An exposed β-strand poses a particular chemical problem: its backbone needs hydrogen-bond partners in register, while its side chains present a mix of charge and hydrocarbon. The target, the XoxI protein from Bacillaceae, offers such a strand to a 75-residue minibinder. All structures and binding outcomes here are computed predictions, not measurements.

Target: MLKKLCVVGTIFAGLTMGNSALAAEIETETTITNISVLSEVSSVTPGIATATAGKTIKVTSKVNAKNPLVGSPNATATSSASAIEDSISAKVRVYNSKGGLQGSKEDKQSYSKYAGATYTSKSGSIPSKAFGNHNYIKKSYKTIRHETVDTY

Starting binder: VIEEHMSVAFRDEQGRSIIVSMDVAFDGDEVTVTDIVYEVNGVPFKLDSVDELPEEARRHVLRFIRERAAELAAQ

In silico complex, binder last:
Amino acid sequence: MLKKLCVVGTIFAGLTMGNSALAAEIETETTITNISVLSEVSSVTPGIATATAGKTIKVTSKVNAKNPLVGSPNATATSSASAIEDSISAKVRVYNSKGGLQGSKEDKQSYSKYAGATYTSKSGSIPSKAFGNHNYIKKSYKTIRHETVDTY
Amino acid sequence: VIEEHMSVAFRDEQGRSIIVSMDVAFDGDEVTVTDIVYEVNGVPFKLDSVDELPEEARRHVLRFIRERAAELAAQ
């Protein structure tokens, strides 16, 4: 249960983002790309510093909701990494327009660079949103968790 | 203390590509969010607080954090 939220950061002014409806109409999937690095370990002893200069790992999370002309609506969540993860997972969760869960699928792999899951809607079921949940776990790296959301 | 890097990506009502990235620390019942980056169509903006996010983005972020906190509490 989340009981308290604390925030530390820098004030950023000058937000000037415009909305481009044309650009939004071109994309049909939602993705996140991020970079993981080895966690740094600091010594508490003055004059001695232990730092692990880490190899970077690029991770990419995607969810794509499709309404094909032939066949049932489906959604696919994928997780990928540029190096082998100790655990990598992709889960897709699909909801109707009233917020009801239609179903979910998950793929969880050990010692892999990839995971992917597809949920296909049942006949007569009308989906509205698909959520992707993506986890990347590797010893000595900060754990990365992504959520992606797409609409049908 | 469990520290994770968490991000949410979605398309807002106007069709813009939204990504919110942050570092989250879970320490018992306490949750601390730092280094918040709000990205709109690939352009990043650093924020001091989750409360500065637009409502839709804030809902996605808070739901995701709450779900993770619940998972950790169940372990």
């Amino acid at each position: 249960m989340l009981k308290k939220l604390c925030v530390v950061g820098t004030i950023f002014a000058g937000l000037t983002m415009g909305n481009s409806a044309l650009a939004a109409e071109i994309e049909t999937e939602t993705t996140i790309t991020n970079i993981s690095v080895l966690s740094e370990v600091s010594s508490v002893t003055p004059g001695i510093a232990t730092a692990t200069a880490g190899k970077t790992i690029k991770v990419t999370s995607k969810v794509n909701a499709k309404n094909p002309l032939v066949g049932s609506p489906n959604a696919t969540a994928t997780s990928s990494a540029s190096a082998i993860e100790d655990s990598i997972s992709a889960k897709v969760r699909v909801y109707n327009s009233k917020g009801g869960l239609q179903g979910s699928k998950e793929d969880k792999q050990s010692y892999s660079k990839y995971a992917g899951a597809t949920y296909t809607s049942k006949s007569g079921s009308i989906p509205s949103k698909a959520f992707g949940n993506h986890n990347y776990i590797k010893k000595s790296y900060k754990t990365i968790r992504h959520e992606t959301v797409d609409t049908y | 203390v469990i520290e994770e890097h968490m991000s949410v990506a979605f398309r807002d009502e106007q069709g813009r590509s939204i990504i919110v990235s942050m570092d989250v620390a879970f320490d018992g019942d306490e949750v601390t969010v730092t280094d918040i980056v709000y990205e709109v169509n690939g352009v990043p903006f650093k924020l001091d607080s989750v409360d500065e996010l637009p409502e839709e983005a804030r809902r996605h972020v808070l739901r995701f954090i709450r779900e993770r906190a619940a998972e950790l509490a169940a372990q």

The binder's first strand pairs, through the backbone of His5, Ser7 and Ala9, with target Thr143, Arg145, Glu147 and Val149, and its helix lies against the same stretch. Below, residues belong to the binder unless marked as the target's.

## Design 1: Glu3 and Gly15

Glu3Gln/Gly15Trp is predicted to impair recognition of the target severely. Position 3 loses its glancing contact with target Lys142, the tryptophan only grazes target Ile32 and Thr151, and the binder shifts. Lost charge or added bulk could be responsible.

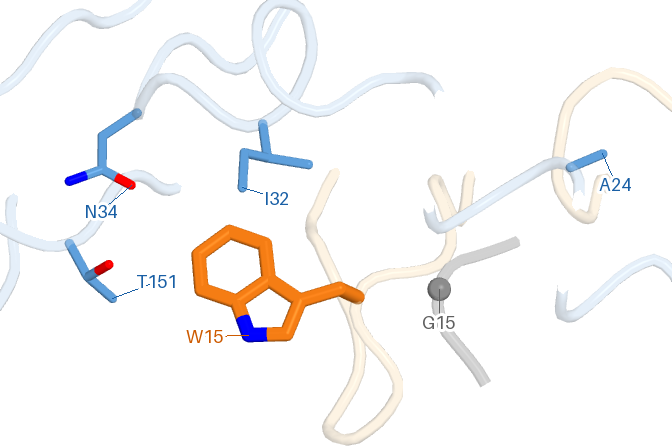
Gly15Trp, with the old residue gray, the new orange, and target Ala24, Ile32 and Thr151 blue. Only one of the repeated predictions is pictured each time, with dashes for its possible hydrogen bonds; a bond that most other predictions lack is treated as absent in the text.

## Design 2: Ser7 and Ala69

The computed consequence of Ser7Arg/Ala69Met is greatly weakened binding, with no reliable placement of the binder. Ala69 makes no lasting contact, but Ser7 lies against target Ile32 and His146, where arginine may be too large.

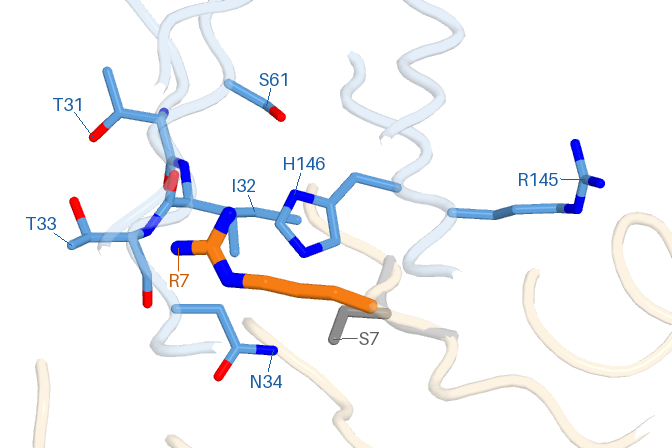
Ser7Arg overlaid on the earlier pose, near target Ile32, Arg145 and His146.

## Design 3: Phe10 and Ile19

Phe10His/Ile19Pro leaves the modelled hold on the target far looser, and the docking uncertain. Histidine is a more polar partner for target Val149 than Phe10 is, and proline, lacking an amide hydrogen, could disrupt the binder's second strand.

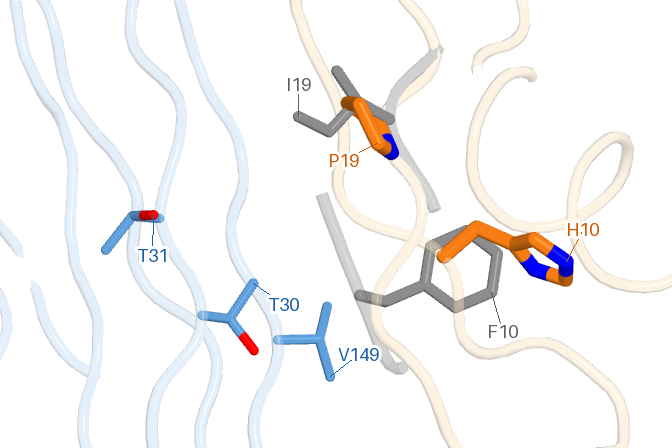
Phe10His/Ile19Pro overlaid on the earlier pose, with target Thr30, Thr31 and Val149.

## Design 4: Glu4 and Ala69

After Glu4Gln/Ala69Asn, the predicted interface is much less stable, with no well-defined arrangement. Glu4 forms a salt bridge with target Arg145 that neutral glutamine cannot reproduce, although asparagine might also weaken the binder's helix.

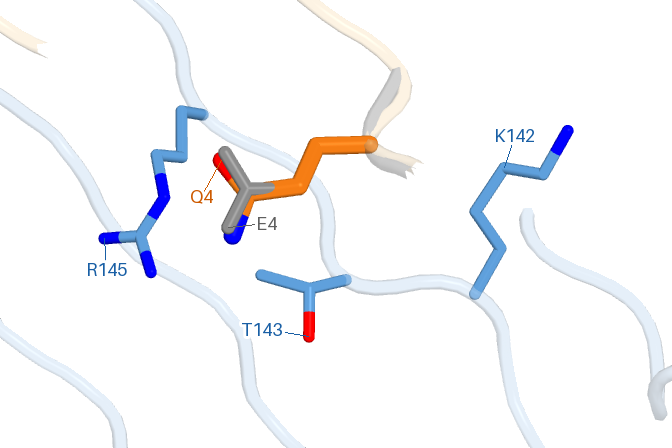
Glu4Gln overlaid on the earlier pose, beside target Lys142, Thr143 and Arg145.

## Design 5: Ala9, Gln14, Arg63 and Arg68

In the model, Ala9Leu/Gln14Gly/Arg63Gln/Arg68Leu seems to disfavor complex formation strongly. Leucine may crowd the paired strands, and losing Arg63 removes a salt bridge to target Glu147. No dependable structure emerges to test either idea.

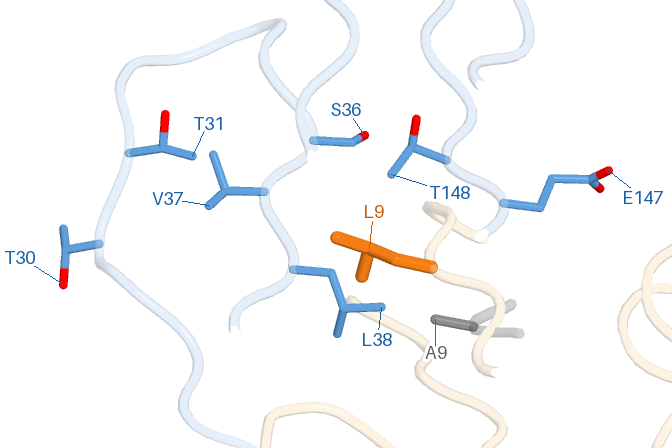
Ala9Leu with target Thr30, Glu147 and Thr148.

## Design 6: Val40 and Val43

Next to the running best, the Val40Thr/Val43Ile variant is expected to bind far worse. Position 40 stays off the interface, position 43 loses a faint touch on target Met17, and the binder moves. These contacts do not explain so large a loss.

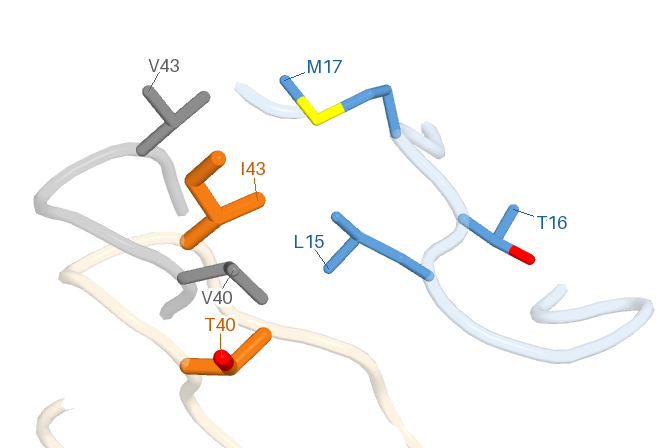
Val40Thr/Val43Ile with target Leu15, Thr16 and Met17.

## Design 7: Glu4 and Arg66

Per the model, Glu4Asp/Arg66Lys probably impairs recognition badly. Aspartate keeps the salt bridge to target Arg145 but loses target Thr143, and the binder docks differently. Since position 66 has no stable contact either way, reach may matter at position 4 as well as charge.

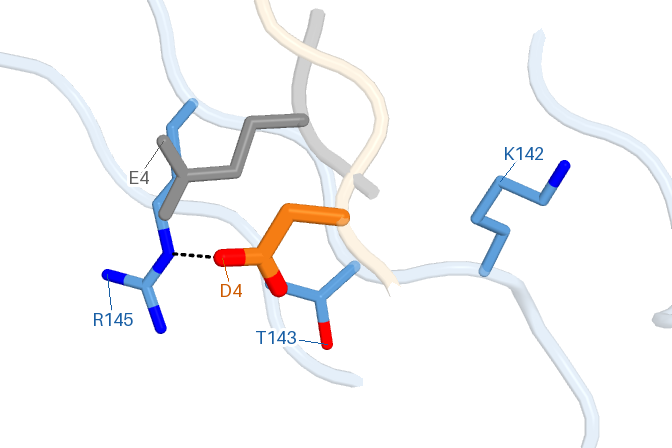
Glu4Asp beside target Lys142, Thr143 and Arg145.

## Design 8: Met6 and Ile19

Met6Leu/Ile19Phe results in sharply weakened predicted binding, and no convincing complex. Met6 only brushes target Arg145, as Ile19 does target Thr31, so the contacts offer little explanation.

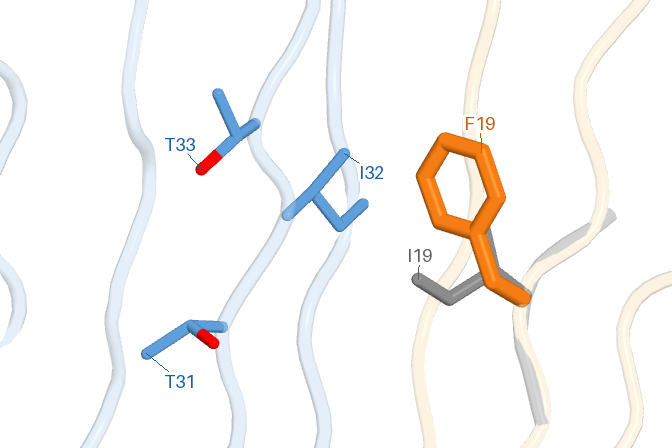
Ile19Phe overlaid on the earlier pose, near target Thr31, Ile32 and Thr33.

## Design 9: His5 and Arg16

His5Leu/Arg16Lys leaves the predicted hold on the target tighter. Leucine keeps the backbone hydrogen bonds and the contact with target Lys142, and adds packing against target Ile144. The binder shifts, and Glu3 gains a salt bridge to target Lys142. Position 16 stays out of contact, so the hydrophobic match of leucine with isoleucine is the likelier cause, though it is not tested alone. Both substitutions carry forward as the running best.

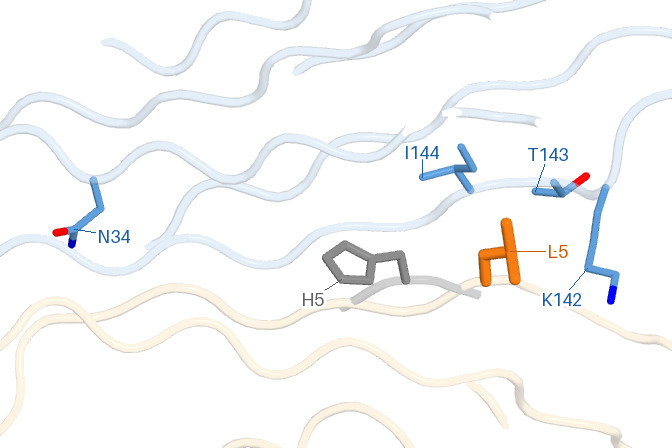
His5Leu with target Lys142, Thr143 and Ile144.

## Design 10: Val8 and Ser21

The modelled interface after Val8Ile/Ser21Thr is plausibly less stable. Ile8 rests more fully on target Glu147, Thr21 grazes target Asn34, and Ser7 and Ala9 pick up target Ile32, with Ser7 also hydrogen-bonding to that asparagine. But the shifted binder loses the contacts of Glu3 and Leu5 with target Lys142, which may outweigh those gains.

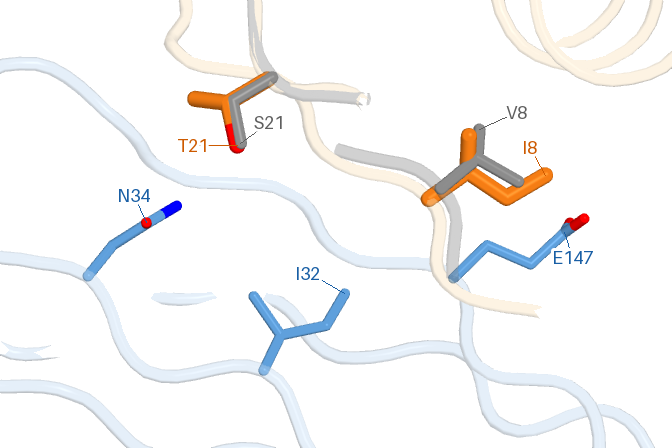
Val8Ile/Ser21Thr near target Ile32, Asn34 and Glu147, with the old binder superposed on the new pose.

## Design 11: Glu4 and Phe64

Glu4Asp/Phe64Tyr is computed to disfavor complex formation heavily, leaving the binder's position unresolved. Phe64 covers target Arg145, His146 and Glu147, where an added hydroxyl may fit poorly, but the shortened acid at position 4 is also suspect.

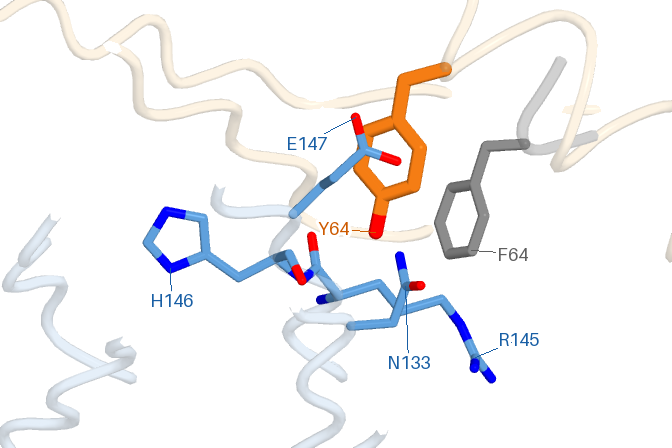
Phe64Tyr with target Asn133, Arg145, His146 and Glu147.

## Design 12: Lys16, Ser21, Met22 and Val43

The Lys16Arg/Ser21Thr/Met22Tyr/Val43Gly variant is predicted to bind better than the running best. None of these positions contacts the target consistently, before or after, and the Glu3 salt bridge to target Lys142 disappears. The contacts leave the gain unexplained; an effect on the binder's own sheet is possible. All four carry forward alongside Leu5, restoring the original Arg16.

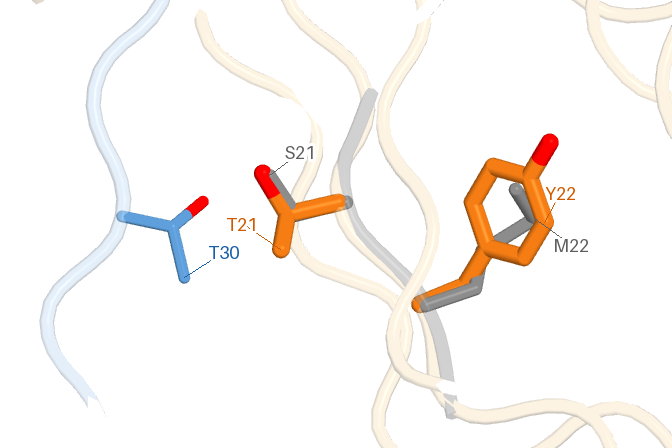
Ser21Thr/Met22Tyr and target Thr30, with the old binder superposed on the new pose.

## Design 13: Glu3, Ala9, Arg11 and Arg68

By the model's account, Glu3Ile/Ala9Gly/Arg11Leu/Arg68Lys greatly impairs recognition, and no trustworthy docking remains. Glycine may loosen the pairing strand, while replacing Arg11 and Arg68 could disturb their respective packing against target Ile26 and Arg145.

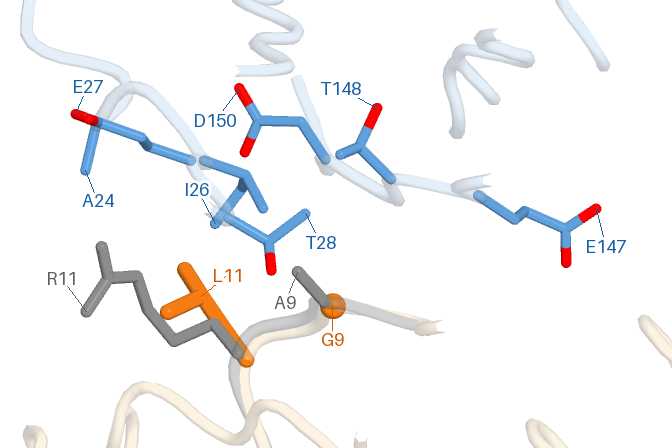
Ala9Gly/Arg11Leu overlaid on the earlier pose, near target Ile26, Glu147 and Thr148.

## Design 14: Ala9, Arg11, Arg63 and Arg68

The expected consequence of Ala9Ser/Arg11Asn/Arg63Gln/Arg68Ala is much weaker binding. In a shifted pose, Ser9 gains a hydrogen bond to target His146, and Glu71 a salt bridge to target Arg145. These apparently cannot repay position 11 losing target Ile26, position 63 losing target Phe131 and Glu147, and Glu4 losing its packing against target Arg145.

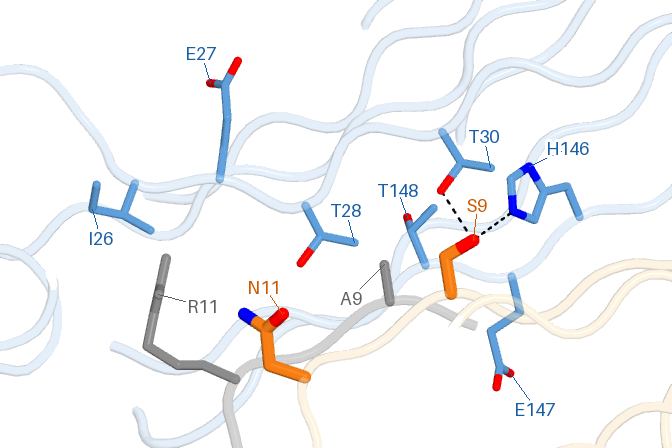
Ala9Ser/Arg11Asn with target Ile26, His146 and Glu147.

## Design 15: Leu5, Asp23, Arg63 and Leu72

Leu5Val/Asp23Arg/Arg63Glu/Leu72Arg leaves the computed hold far looser. The binder docks differently, with none of the four new residues engaged. Both charge reversals would turn salt bridges into repulsions, at target Lys142 and Glu147, and valine lacks leucine's reach.

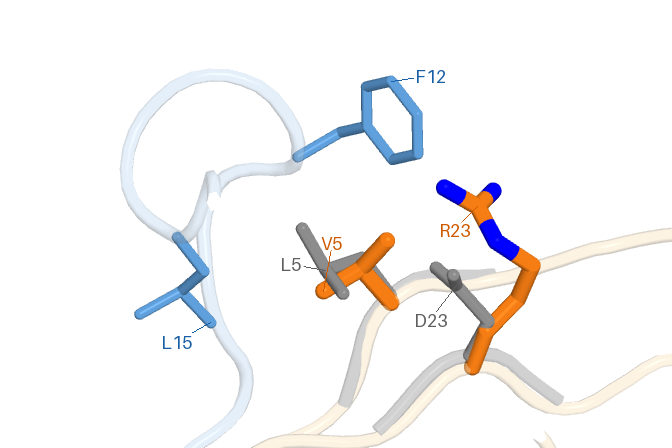
Leu5Val/Asp23Arg and target Phe12 and Leu15, with the old binder superposed on the new pose.

## Design 16: Ser7 and Phe64

After Ser7Gln/Phe64His, the predicted interface is much less stable and its geometry uncertain. Both original residues lie against target His146. Glutamine may crowd that spot, while histidine offers less hydrophobic surface than phenylalanine.

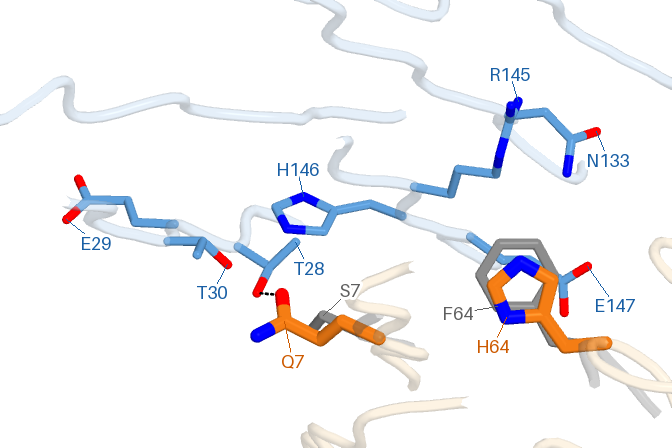
Ser7Gln/Phe64His with target Thr30, Arg145, His146 and Glu147.

## Design 17: Glu3, Glu4, Ala9 and Glu67

Relative to the running best, Glu3Val/Glu4Gln/Ala9Ser/Glu67Met is predicted to disfavor complex formation strongly. The binder shifts, and Ser9 adds hydrogen bonds to target Thr30 and His146. However, Gln4 trades the salt bridge with target Arg145 for a hydrogen bond, and Met67 gives up the one with target Arg93. The lost charge pairs plausibly dominate.

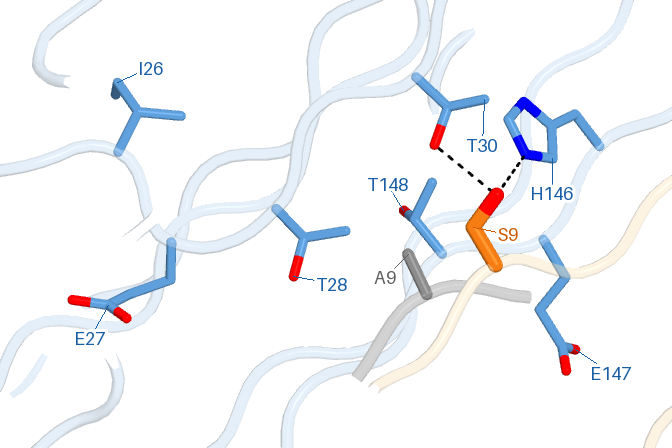
Ala9Ser with target Thr30, His146 and Glu147.

## What the target asks of a binder

Design 12 is the best overall, predicted to bind far better than the start through a confidently modelled interface. It carries His5Leu/Ser21Thr/Met22Tyr/Val43Gly.

Final binder: VIEELMSVAFRDEQGRSIIVTYDVAFDGDEVTVTDIVYEVNGGPFKLDSVDELPEEARRHVLRFIRERAAELAAQ

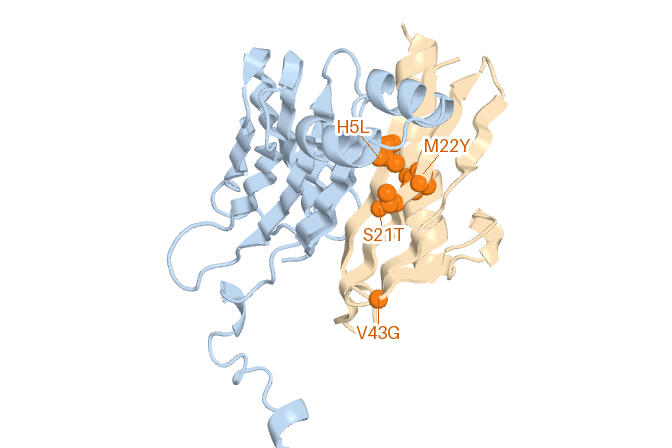
The final complex, with the target pale blue, the binder pale orange, and side chains that differ from the start as orange spheres.

The predictions favor an intact strand whose positions 5, 7 and 9 pair with the target backbone from Thr143 to Val149. They favor leucine at 5, against target Thr30, Lys142 and Ile144, with small serine at 7 and alanine at 9. Phe10 covers target Val149, Arg11 lies against target Ile26, and Phe64 spans target Arg145 to Glu147. Around these sit complementary charges: Glu4 for target Arg145, Asp23 for target Lys142, Arg63 for target Glu147, and Glu67 for target Arg93.

Because substitutions always come in groups, preferences at single positions remain inferences. Still, the predictions argue against bulk at 7 or 9, proline or glycine in the contacting strands, more polar rings at 10 or 64, and shortening, neutralizing or reversing the paired charges. Extra hydrogen bonds do not guarantee a gain, and positions outside the interface can move predicted binding either way.